# Mutations in a minibinder against a Lar-family restriction alleviation protein

The surface covered by this 70-residue minibinder spans one face of a helix, neighbouring strands and several loops, and mixes aromatic and aliphatic side chains with polar groups. It belongs to a Lar-family restriction alleviation protein from Streptomycetaceae, possibly represented here by a single domain. Nothing was measured in the laboratory: every structure and every effect comes from computational prediction.

Target sequence: MQALKASWGDWMAAFQQRYDRLPRTAPDVRCPNCGARELNLTFCGLPADRVGYASFWCDGCLTGIHLSRCAVPDDVPMDSVHTPVEERTAHTPNYVLVWPTDEDE

Starting binder: QNYLLPSGDIKGLEEAKKNPQKSKEIIKKAEEIGIPKNVVEELKEYFSDDKVKYSESELKQLAFLIEILQ

A model of the two together, with the target as the first chain:
């Protein structure tokens, strides 16, 4: 039996825990959906401005969230949207997106 | 707060949806800059289908993506 499907709020709580420890990876934070220690966090955007979108997902259940705009701390690696995709460091799989719902609001 | 949540202008997103040429350009740019496929597919679905009502939070996330793609 799979773990209960996590809400947007559960994902945001996990994201906050990972974000607060950046640039460390915080591998002890578990996926809110399946419980695995397989969470990944990447940023892509405008490195000079330290703003980018975040992809945050679990490799165990291939579920996660996307945040369209985040402040990226100065010492956190990120890709530029201007870098050709084949030269980037982040390799984002095609994971299932969790979205906010009326219940999450 | 250590990060900025999406706060984009949904009017821009709605205007793009009404204009097929603009929405196609947005999708092309999203693919060119490597926006994750799952996000691009959600954007394509938004532009092609009004049957599913999106929450304000979802629309704000999509709208901010368009802002970056400008």
């Amino acid at each position: 039996m799979q773990a209960l499907k996590a809400s947007w709020g559960d994902w945001m709580a996990a994201f906050q825990q990972r974000y607060d420890r950046l640039p460390r990876t915080a591998p002890d934070v578990r996926c809110p959906n399946c419980g695995a220690r397989e969470l990944n966090l990447t940023f892509c955007g405008l490195p000079a401005d330290r703003v980018g979108y975040a992809s945050f997902w679990c490799d165990g259940c291939l579920t996660g969230i996307h945040l369209s705009r985040c402040a990226v701390p100065d010492d956190v690696p990120m890709d530029s949207v201007h870098t050709p995709v084949e030269e980037r460091t982040a390799h984002t799989p095609n994971y299932v997106l969790v979205w906010p719902t009326d219940e999450d609001e | 707060q250590n990060y900025l949540l999406p706060s984009g202008d949904i009017k821009g997103l709605e205007e793009a949806k009404k204009n097929p040429q603009k929405s196609k350009e947005i999708i092309k740019k999203a693919e060119e800059i490597g926006i994750p496929k799952n996000v691009v597919e959600e954007l394509k679905e938004y532009f092609s289908d009004d049957k599913v009502k999106y929450s304000e939070s979802e629309l704000k996330q999509l709208a901010f993506l368009i802002e970056i793609l400008q």

Each design is made from, and compared with, the current lead, which is initially the starting binder. Residues belong to the binder unless assigned to the target.

## 1. Pro6His and Val39Phe

This pair is predicted to be damaging, and the starting binder remains the lead. Pro6 originally grazes target Arg69, while Val39, in helix 3, rests against target His66 and Leu97. The mutant cannot be placed reliably. Phenylalanine may be too bulky for the valine's site, but the loss of proline could also matter.

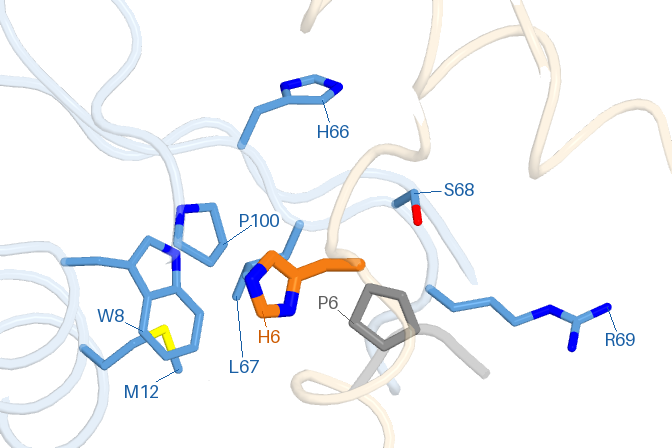
Pro6His near target His66, Ser68 and Arg69, with the old side chain in gray, the new in orange and target residues in blue, as in all close-ups. Throughout, dashed lines are the polar contacts of just the one model drawn; a bond that most other predictions lack is treated as absent in the text.

## 2. Asn2Pro, Asp9Glu and Glu58Ala

The three mutations are predicted to be advantageous and become part of the lead. Ala58, in helix 4, keeps the glutamate's contact with target Trp99, suggesting that a small nonpolar group suffices beside this ring. Pro2 only skims target Ala71, and position 9 stays off the interface. Leu5 gains contacts with target Cys70 and Ala71, and Ser55 hydrogen-bonds to the backbone of target Pro100. No single mutation can be credited.

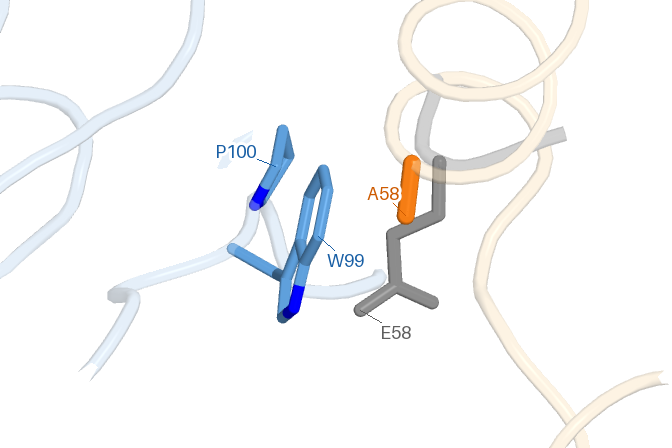
Glu58Ala with target Trp99 and Pro100.

## 3. Tyr3Phe and Asn38Leu

Prediction marks these mutations as damaging, so neither is kept. In the N-terminal loop, Phe3 preserves the tyrosine's contacts with target Met12, Phe15, Gln16 and Tyr19. Leu38 still meets target Leu97 but cannot make the asparagine's hydrogen bond to the backbone of target Tyr95. That loss is the likelier cause, although the missing tyrosine hydroxyl may contribute.

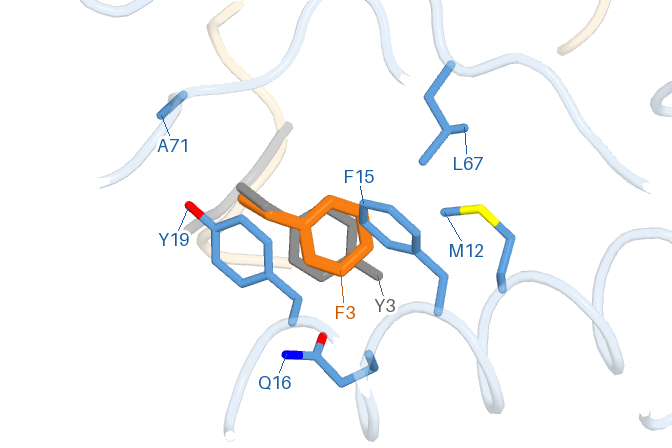
Tyr3Phe with target Met12, Phe15, Gln16 and Tyr19.

## 4. Ile33Val and Lys60Glu

Together these are predicted to be advantageous, giving a new lead. Val33, in helix 2, retains the backbone hydrogen bond to target Arg88. Lys60 hardly reaches target Ser68, whereas Glu60 bonds to it through its backbone. Phe64 spreads onto target Val51, Gly52 and Tyr53, perhaps outweighing the loss of Leu5's contact with target Cys70 and Gln61's backbone bond to target Ser68.

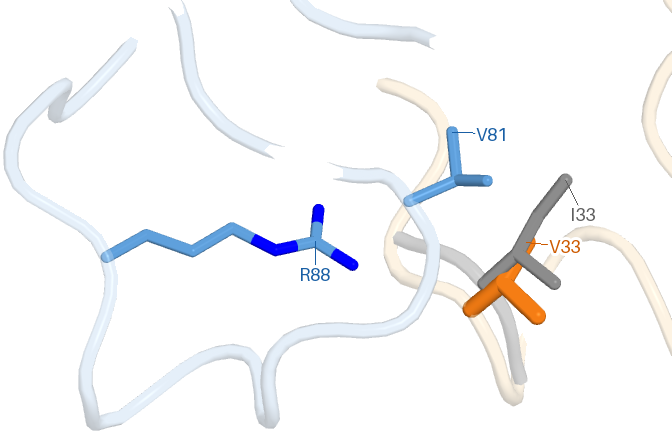
Ile33Val with target Val81 and Arg88.

## 5. Leu65Ile

On its own, Leu65Ile is predicted to be advantageous and is carried forward. Neither side chain at this helix 4 position makes lasting contact with the target. Ile68 now reaches target Val81, while Ser55 loses its bond to target Pro100. The effect is presumably indirect, with the β-branched isoleucine adjusting how the helix sits.

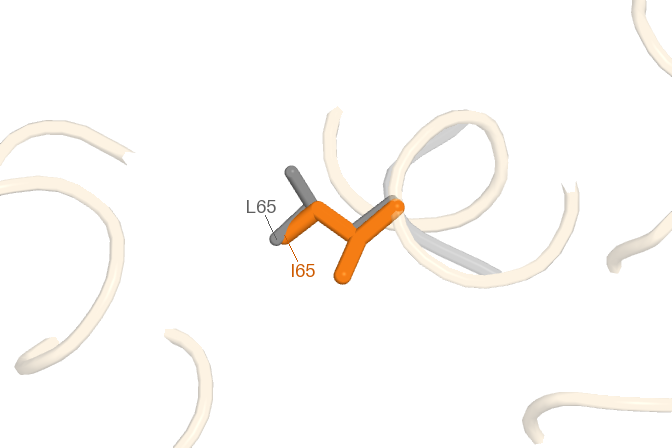
Leu65Ile, with no target residue near enough to be drawn.

## 6. Tyr3Leu and Pro36Trp

The combination is predicted to be severely damaging and is dropped. Leu3 keeps target Phe15 and Tyr19 but misses Met12 and Gln16 on the same helix. Pro36 lies against target Tyr53, whereas the much larger Trp36 lies on target His66, Tyr95 and Leu97. Gln61 also loses target Trp8 and its bond to the target Ser68 backbone. The new contacts apparently fail to compensate for those displaced.

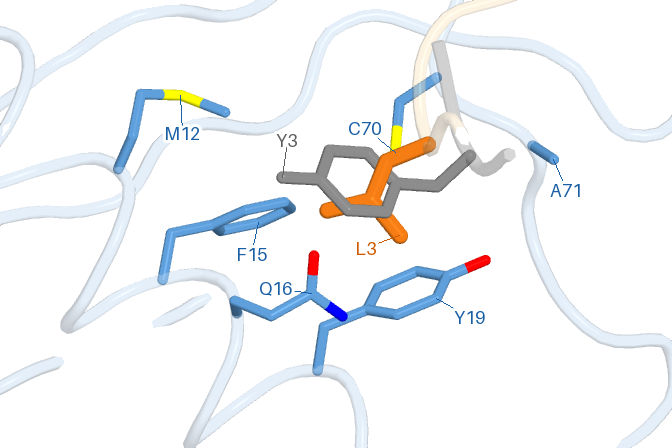
Tyr3Leu with target Met12, Phe15, Gln16 and Tyr19.

## 7. Pro6Asn, Asn19Asp and Ser57Lys

This design is set aside, as its mutations are predicted to be damaging. Ser57, in helix 4, touches target Pro100; Lys57 extends further, to target Trp8, Asp104 and Glu105, a seemingly suitable acidic setting. Asn6 brushes target Arg69 as proline does, and position 19 remains clear of the target. The contacts do not explain the decline, though removing proline could loosen the N-terminal loop.

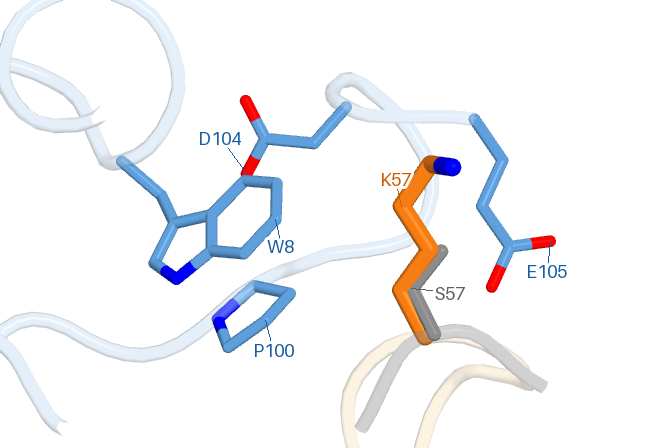
Ser57Lys with target Trp8, Pro100, Asp104 and Glu105.

## 8. Gln1Tyr and Ile68His

A strongly damaging effect is predicted, leaving the lead unchanged. Tyr1 loses the glutamine's faint contact with target Gln16. Ile68 sits against target Tyr53 and Val81, but the more polar His68 only glances off target Leu46, Val51 and Arg69. Phe64 also leaves target Val51, Gly52 and Tyr53, suggesting that the end of helix 4 has slipped from its hydrophobic seat.

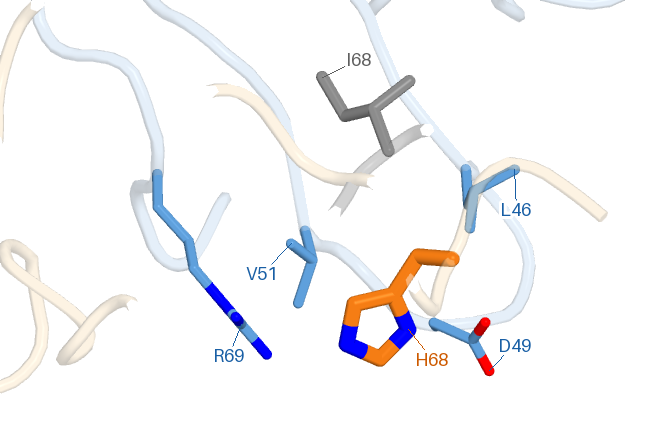
Ile68His with target Leu46, Asp49, Val51 and Arg69, the old binder superimposed on the new pose.

## 9. Leu5Phe and Ser57Lys

These two mutations are predicted to be damaging and are not adopted. Leu5 hydrogen-bonds through its backbone to target Arg69 and touches target Ala71; Phe5 retains only a marginal contact with the arginine. Tyr3 loses target Gln16 and Tyr19, as though the loop has shifted. Lys57 here touches just target Pro100, so its reach to the acidic tail is not consistent.

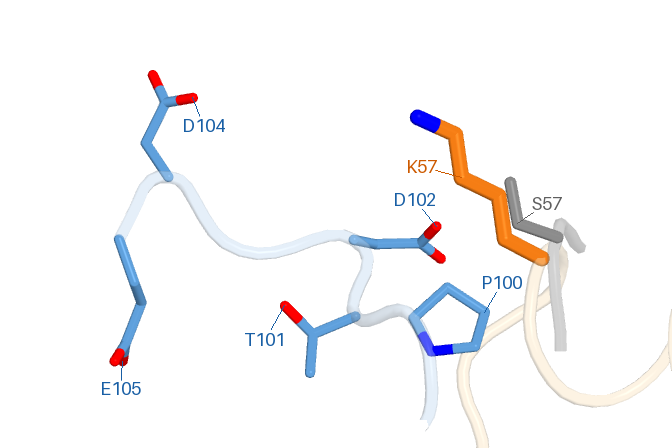
Ser57Lys with target Pro100, Asp102, Asp104 and Glu105.

## 10. Leu5Phe

Alone, Leu5Phe is also predicted to be damaging, and the lead stands. The phenylalanine leans on target Arg69 without the leucine's backbone hydrogen bonds or its contact with target Ala71. Tyr3 comes away from target Phe15, Gln16 and Tyr19. In this background, the ring seems to pull the loop out of alignment.

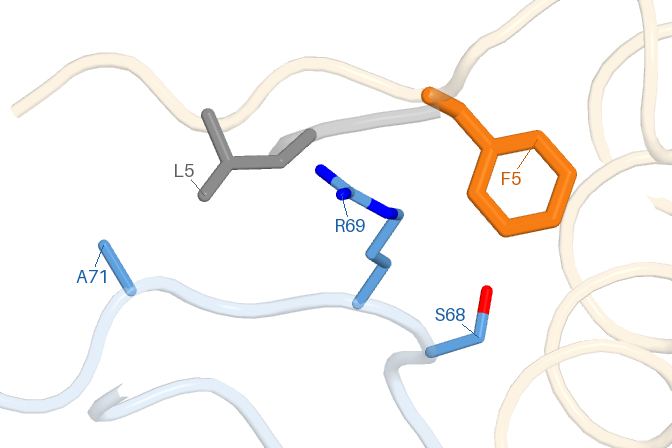
Leu5Phe with target Ser68, Arg69 and Ala71.

## 11. Gly34Ser

This small mutation is predicted to be highly damaging and is discarded. Gly34, in the loop after helix 2, lightly touches target Tyr53, Val85 and Arg88, while Ser34 presses against target Val85. Space may be tight here, or the turn may need backbone angles that glycine adopts most easily.

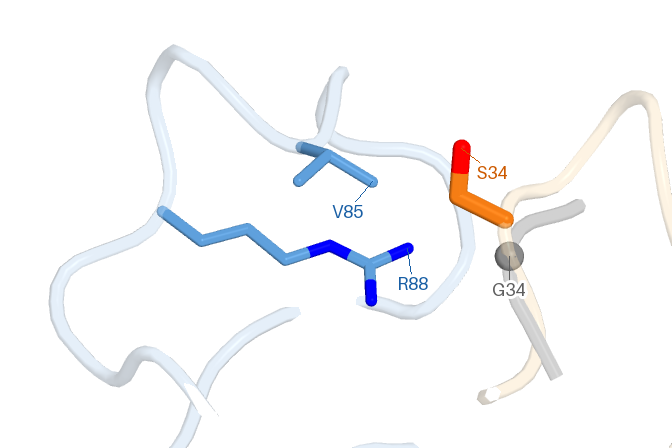
Gly34Ser with target Val85 and Arg88.

## 12. Leu5Phe, Tyr54Val and Glu67Met

The predicted effect is very damaging, so the current lead is retained. No dependable binding arrangement emerges. Besides altering position 5, the design removes the Tyr54 ring that contacts target Trp99 and the Glu67 charge that forms a salt bridge with target Arg69. Either loss could matter.

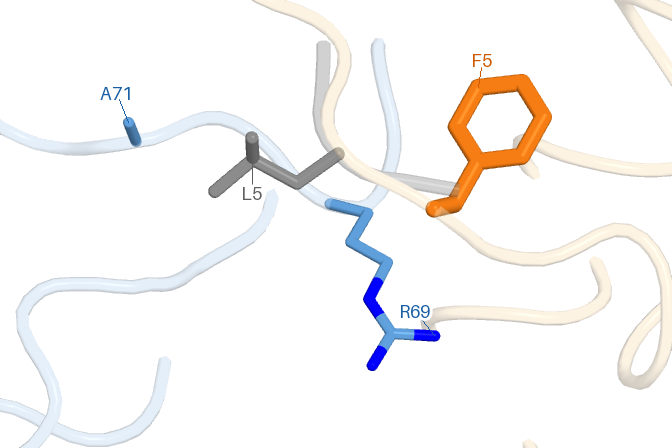
Leu5Phe with target Arg69 and Ala71.

## 13. Tyr3Met, Ser7Tyr and Ala58Trp

These mutations are predicted to be markedly damaging, and none is kept. Met3 lacks the tyrosine's contact with target Met12 and its backbone bond to target Ala71. Tyr7 engages target Arg69 more fully than serine does, but Glu67 stops lying against that arginine. Trp58 replaces alanine against target Trp99 while Leu62 loses that contact, possibly through crowding. Ile68 also leaves target Tyr53.

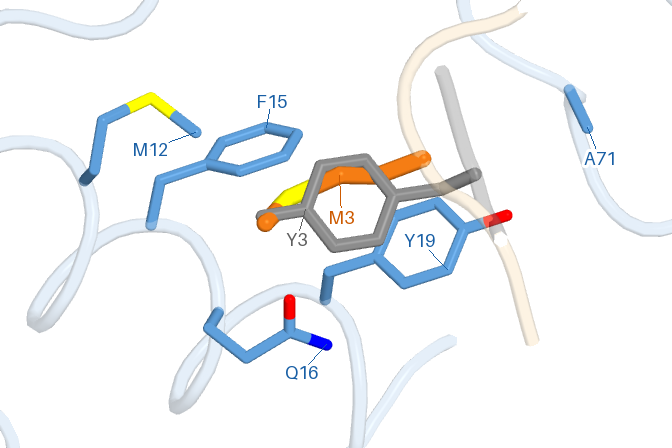
Tyr3Met with target Met12, Phe15, Gln16, Tyr19 and Ala71.

## 14. Leu5Phe, Gly12Ala and Tyr54Phe

This combination is predicted to be advantageous and takes over as the current lead. Phe5 now keeps the backbone-to-backbone bond with target Arg69 and the contact with target Ala71. Phe54 meets target Trp99 as tyrosine does, and Ala12, away from the interface, may steady helix 1. Leu4 gains target Cys70, and the Gly34 backbone bonds to target Tyr53. Since Leu5Phe alone is unfavorable, its effect seems to depend on one or both accompanying mutations.

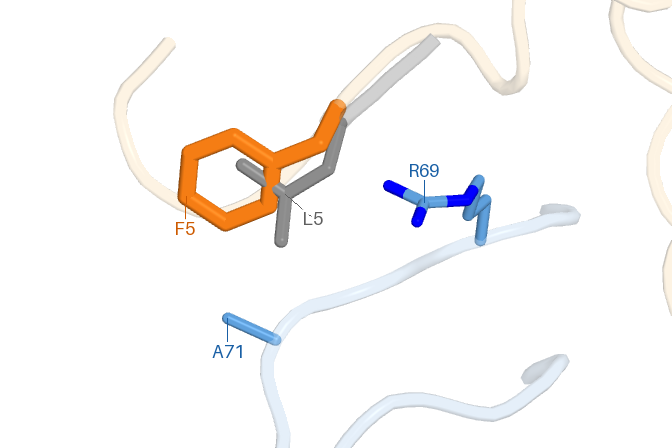
Leu5Phe with target Arg69 and Ala71.

## 15. Pro6Ala, Glu42Ser and Phe54Val

The lead stays in place, because this set is predicted to be severely damaging. Ser42, in helix 3, still touches target Trp99, but Val54 loses the phenylalanine's contact with it. Ala6 gives up the proline's slight contact with target Arg69. Pro2 takes Tyr3's place against target Phe15 and Tyr19, suggesting a displaced loop. Either disturbance could account for the result.

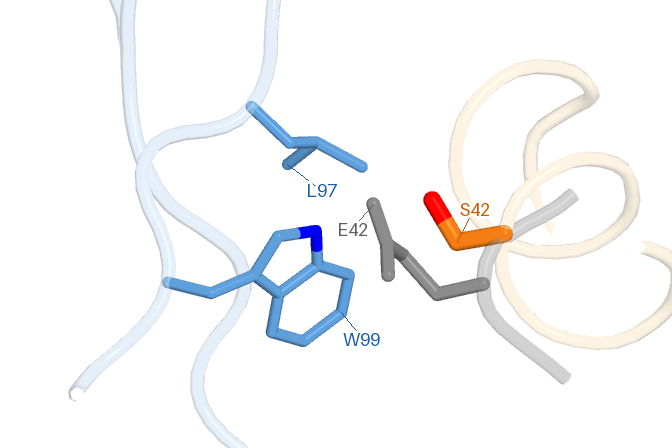
Glu42Ser with target Leu97 and Trp99.

## 16. Phe5Asn and Leu62Arg

Predicted to be strongly damaging, this pair is rejected. The modelled binder finds no well-defined position. Both mutations put polar groups where hydrophobic ones meet the target: Phe5 at target Ala71, and Leu62 at target Trp99. Partly burying an arginine may be especially costly, but the effects are not separated.

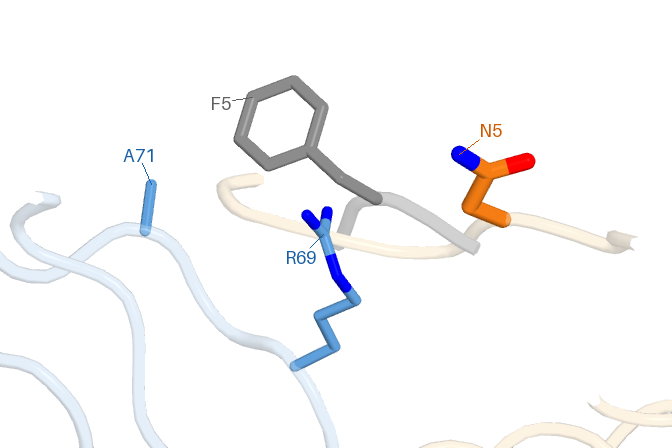
Phe5Asn with target Arg69 and Ala71, the variant overlaid on the earlier design's pose.

## 17. Gln61Tyr

By itself, Gln61Tyr is predicted to be highly damaging and is not carried forward. Gln61, in helix 4, contacts target Trp8 and Trp99 and hydrogen-bonds with target Ser68 through both side chain and backbone. With tyrosine, the complex cannot be modelled with confidence. A bulky ring probably cannot reproduce the fit and bonding of the slender amide.

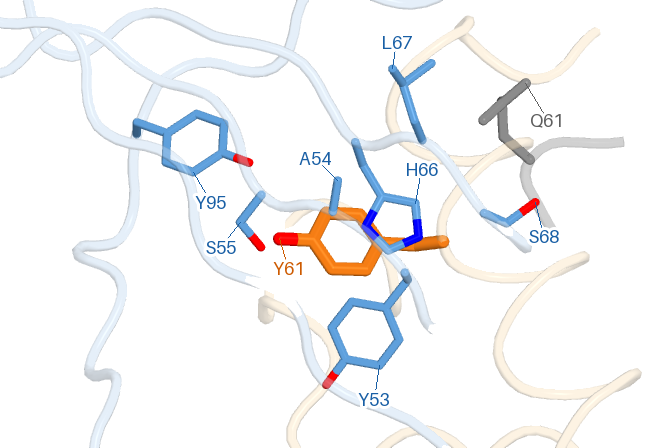
Gln61Tyr with target Tyr53, His66, Leu67, Ser68 and Tyr95, the variant overlaid on the earlier design's pose.

## 18. Phe64Trp and Glu67Leu

The prediction for these helix 4 mutations is heavily damaging, and the lead is unchanged. Trp64 keeps the phenylalanine's contacts and adds target Leu46. Leu67, however, loses the glutamate's salt bridge to target Arg69, and Tyr3 leaves target Phe15, Gln16 and Tyr19. The missing charge is a plausible cause, although the larger ring may also shift the binder.

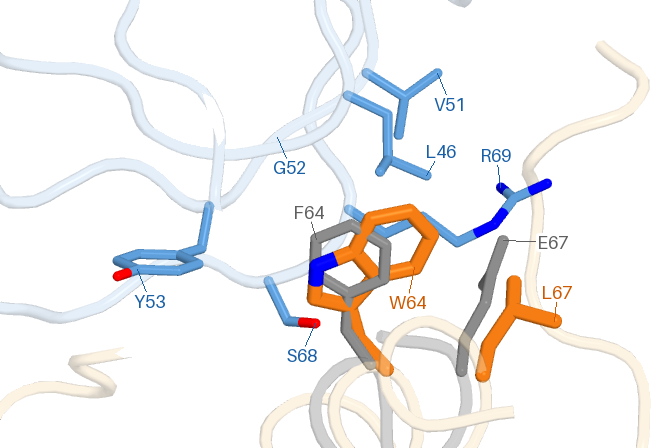
Phe64Trp and Glu67Leu with target Leu46, Val51, Tyr53, Ser68 and Arg69.

## 19. Pro6Tyr, Val39Asp and Glu60Phe

Together these are predicted to be very damaging, and they are dropped. The binder's placement becomes uncertain. Aspartate brings a charge where Val39 meets target His66, while aromatic rings replace Pro6, near target Arg69, and Glu60, whose backbone bonds to target Ser68. Their separate contributions are unknown.

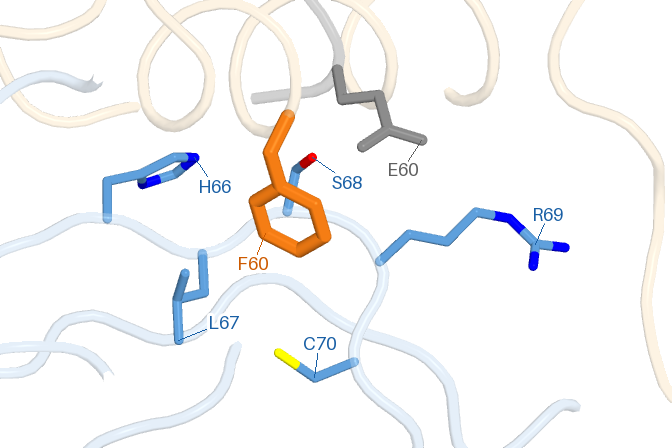
Glu60Phe with target His66, Ser68, Arg69 and Cys70, the variant overlaid on the earlier design's pose.

## The resulting binder

Design 14 is the best overall, with a confidently modelled interface and a large predicted improvement over the start. It carries Asn2Pro, Leu5Phe, Asp9Glu, Gly12Ala, Ile33Val, Tyr54Phe, Glu58Ala, Lys60Glu and Leu65Ile.

Final binder: QPYLFPSGEIKALEEAKKNPQKSKEIIKKAEEVGIPKNVVEELKEYFSDDKVKFSESALEQLAFIIEILQ

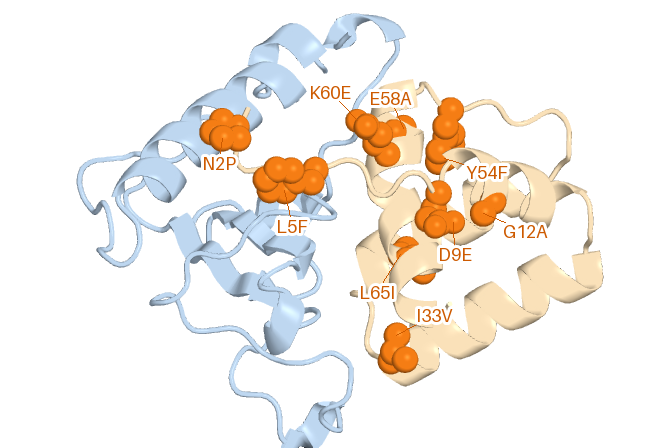
The whole final complex, with the target in pale blue, the binder in pale orange and side chains that differ from the start as orange spheres.

## What the predictions favor

Along helix 4, the predictions favor glutamine at 61 bonding to target Ser68, hydrophobic Phe64 and Ile68 around target Tyr53, and an acidic residue at 67 facing target Arg69. Isoleucine is preferred to leucine at 65, despite lying off the interface. Target Trp99 is best served by an aromatic ring at 54, a small residue at 58 and leucine at 62.

In the N-terminal loop, they favor Tyr3 lying across the target helix from Met12 to Tyr19, backbone bonds to target Arg69 and Ala71, and proline at 6. Phenylalanine at 5 is favored only in company with Ala12 and Phe54. Around the start of helix 3, the preference is for glycine at 34, compact nonpolar residues at 36 and 39, and Asn38 bonding to the target Tyr95 backbone.

The clearest mutations to avoid are Gly34Ser and Gln61Tyr, each tested alone. The other warnings rest on combined mutations: added bulk at 36, 39 or 58, polar groups at 39, 62 or 68, and loss of the ring at 3 or 54 or the charge at 67. In these models, extra contacts are of little value when they displace existing ones.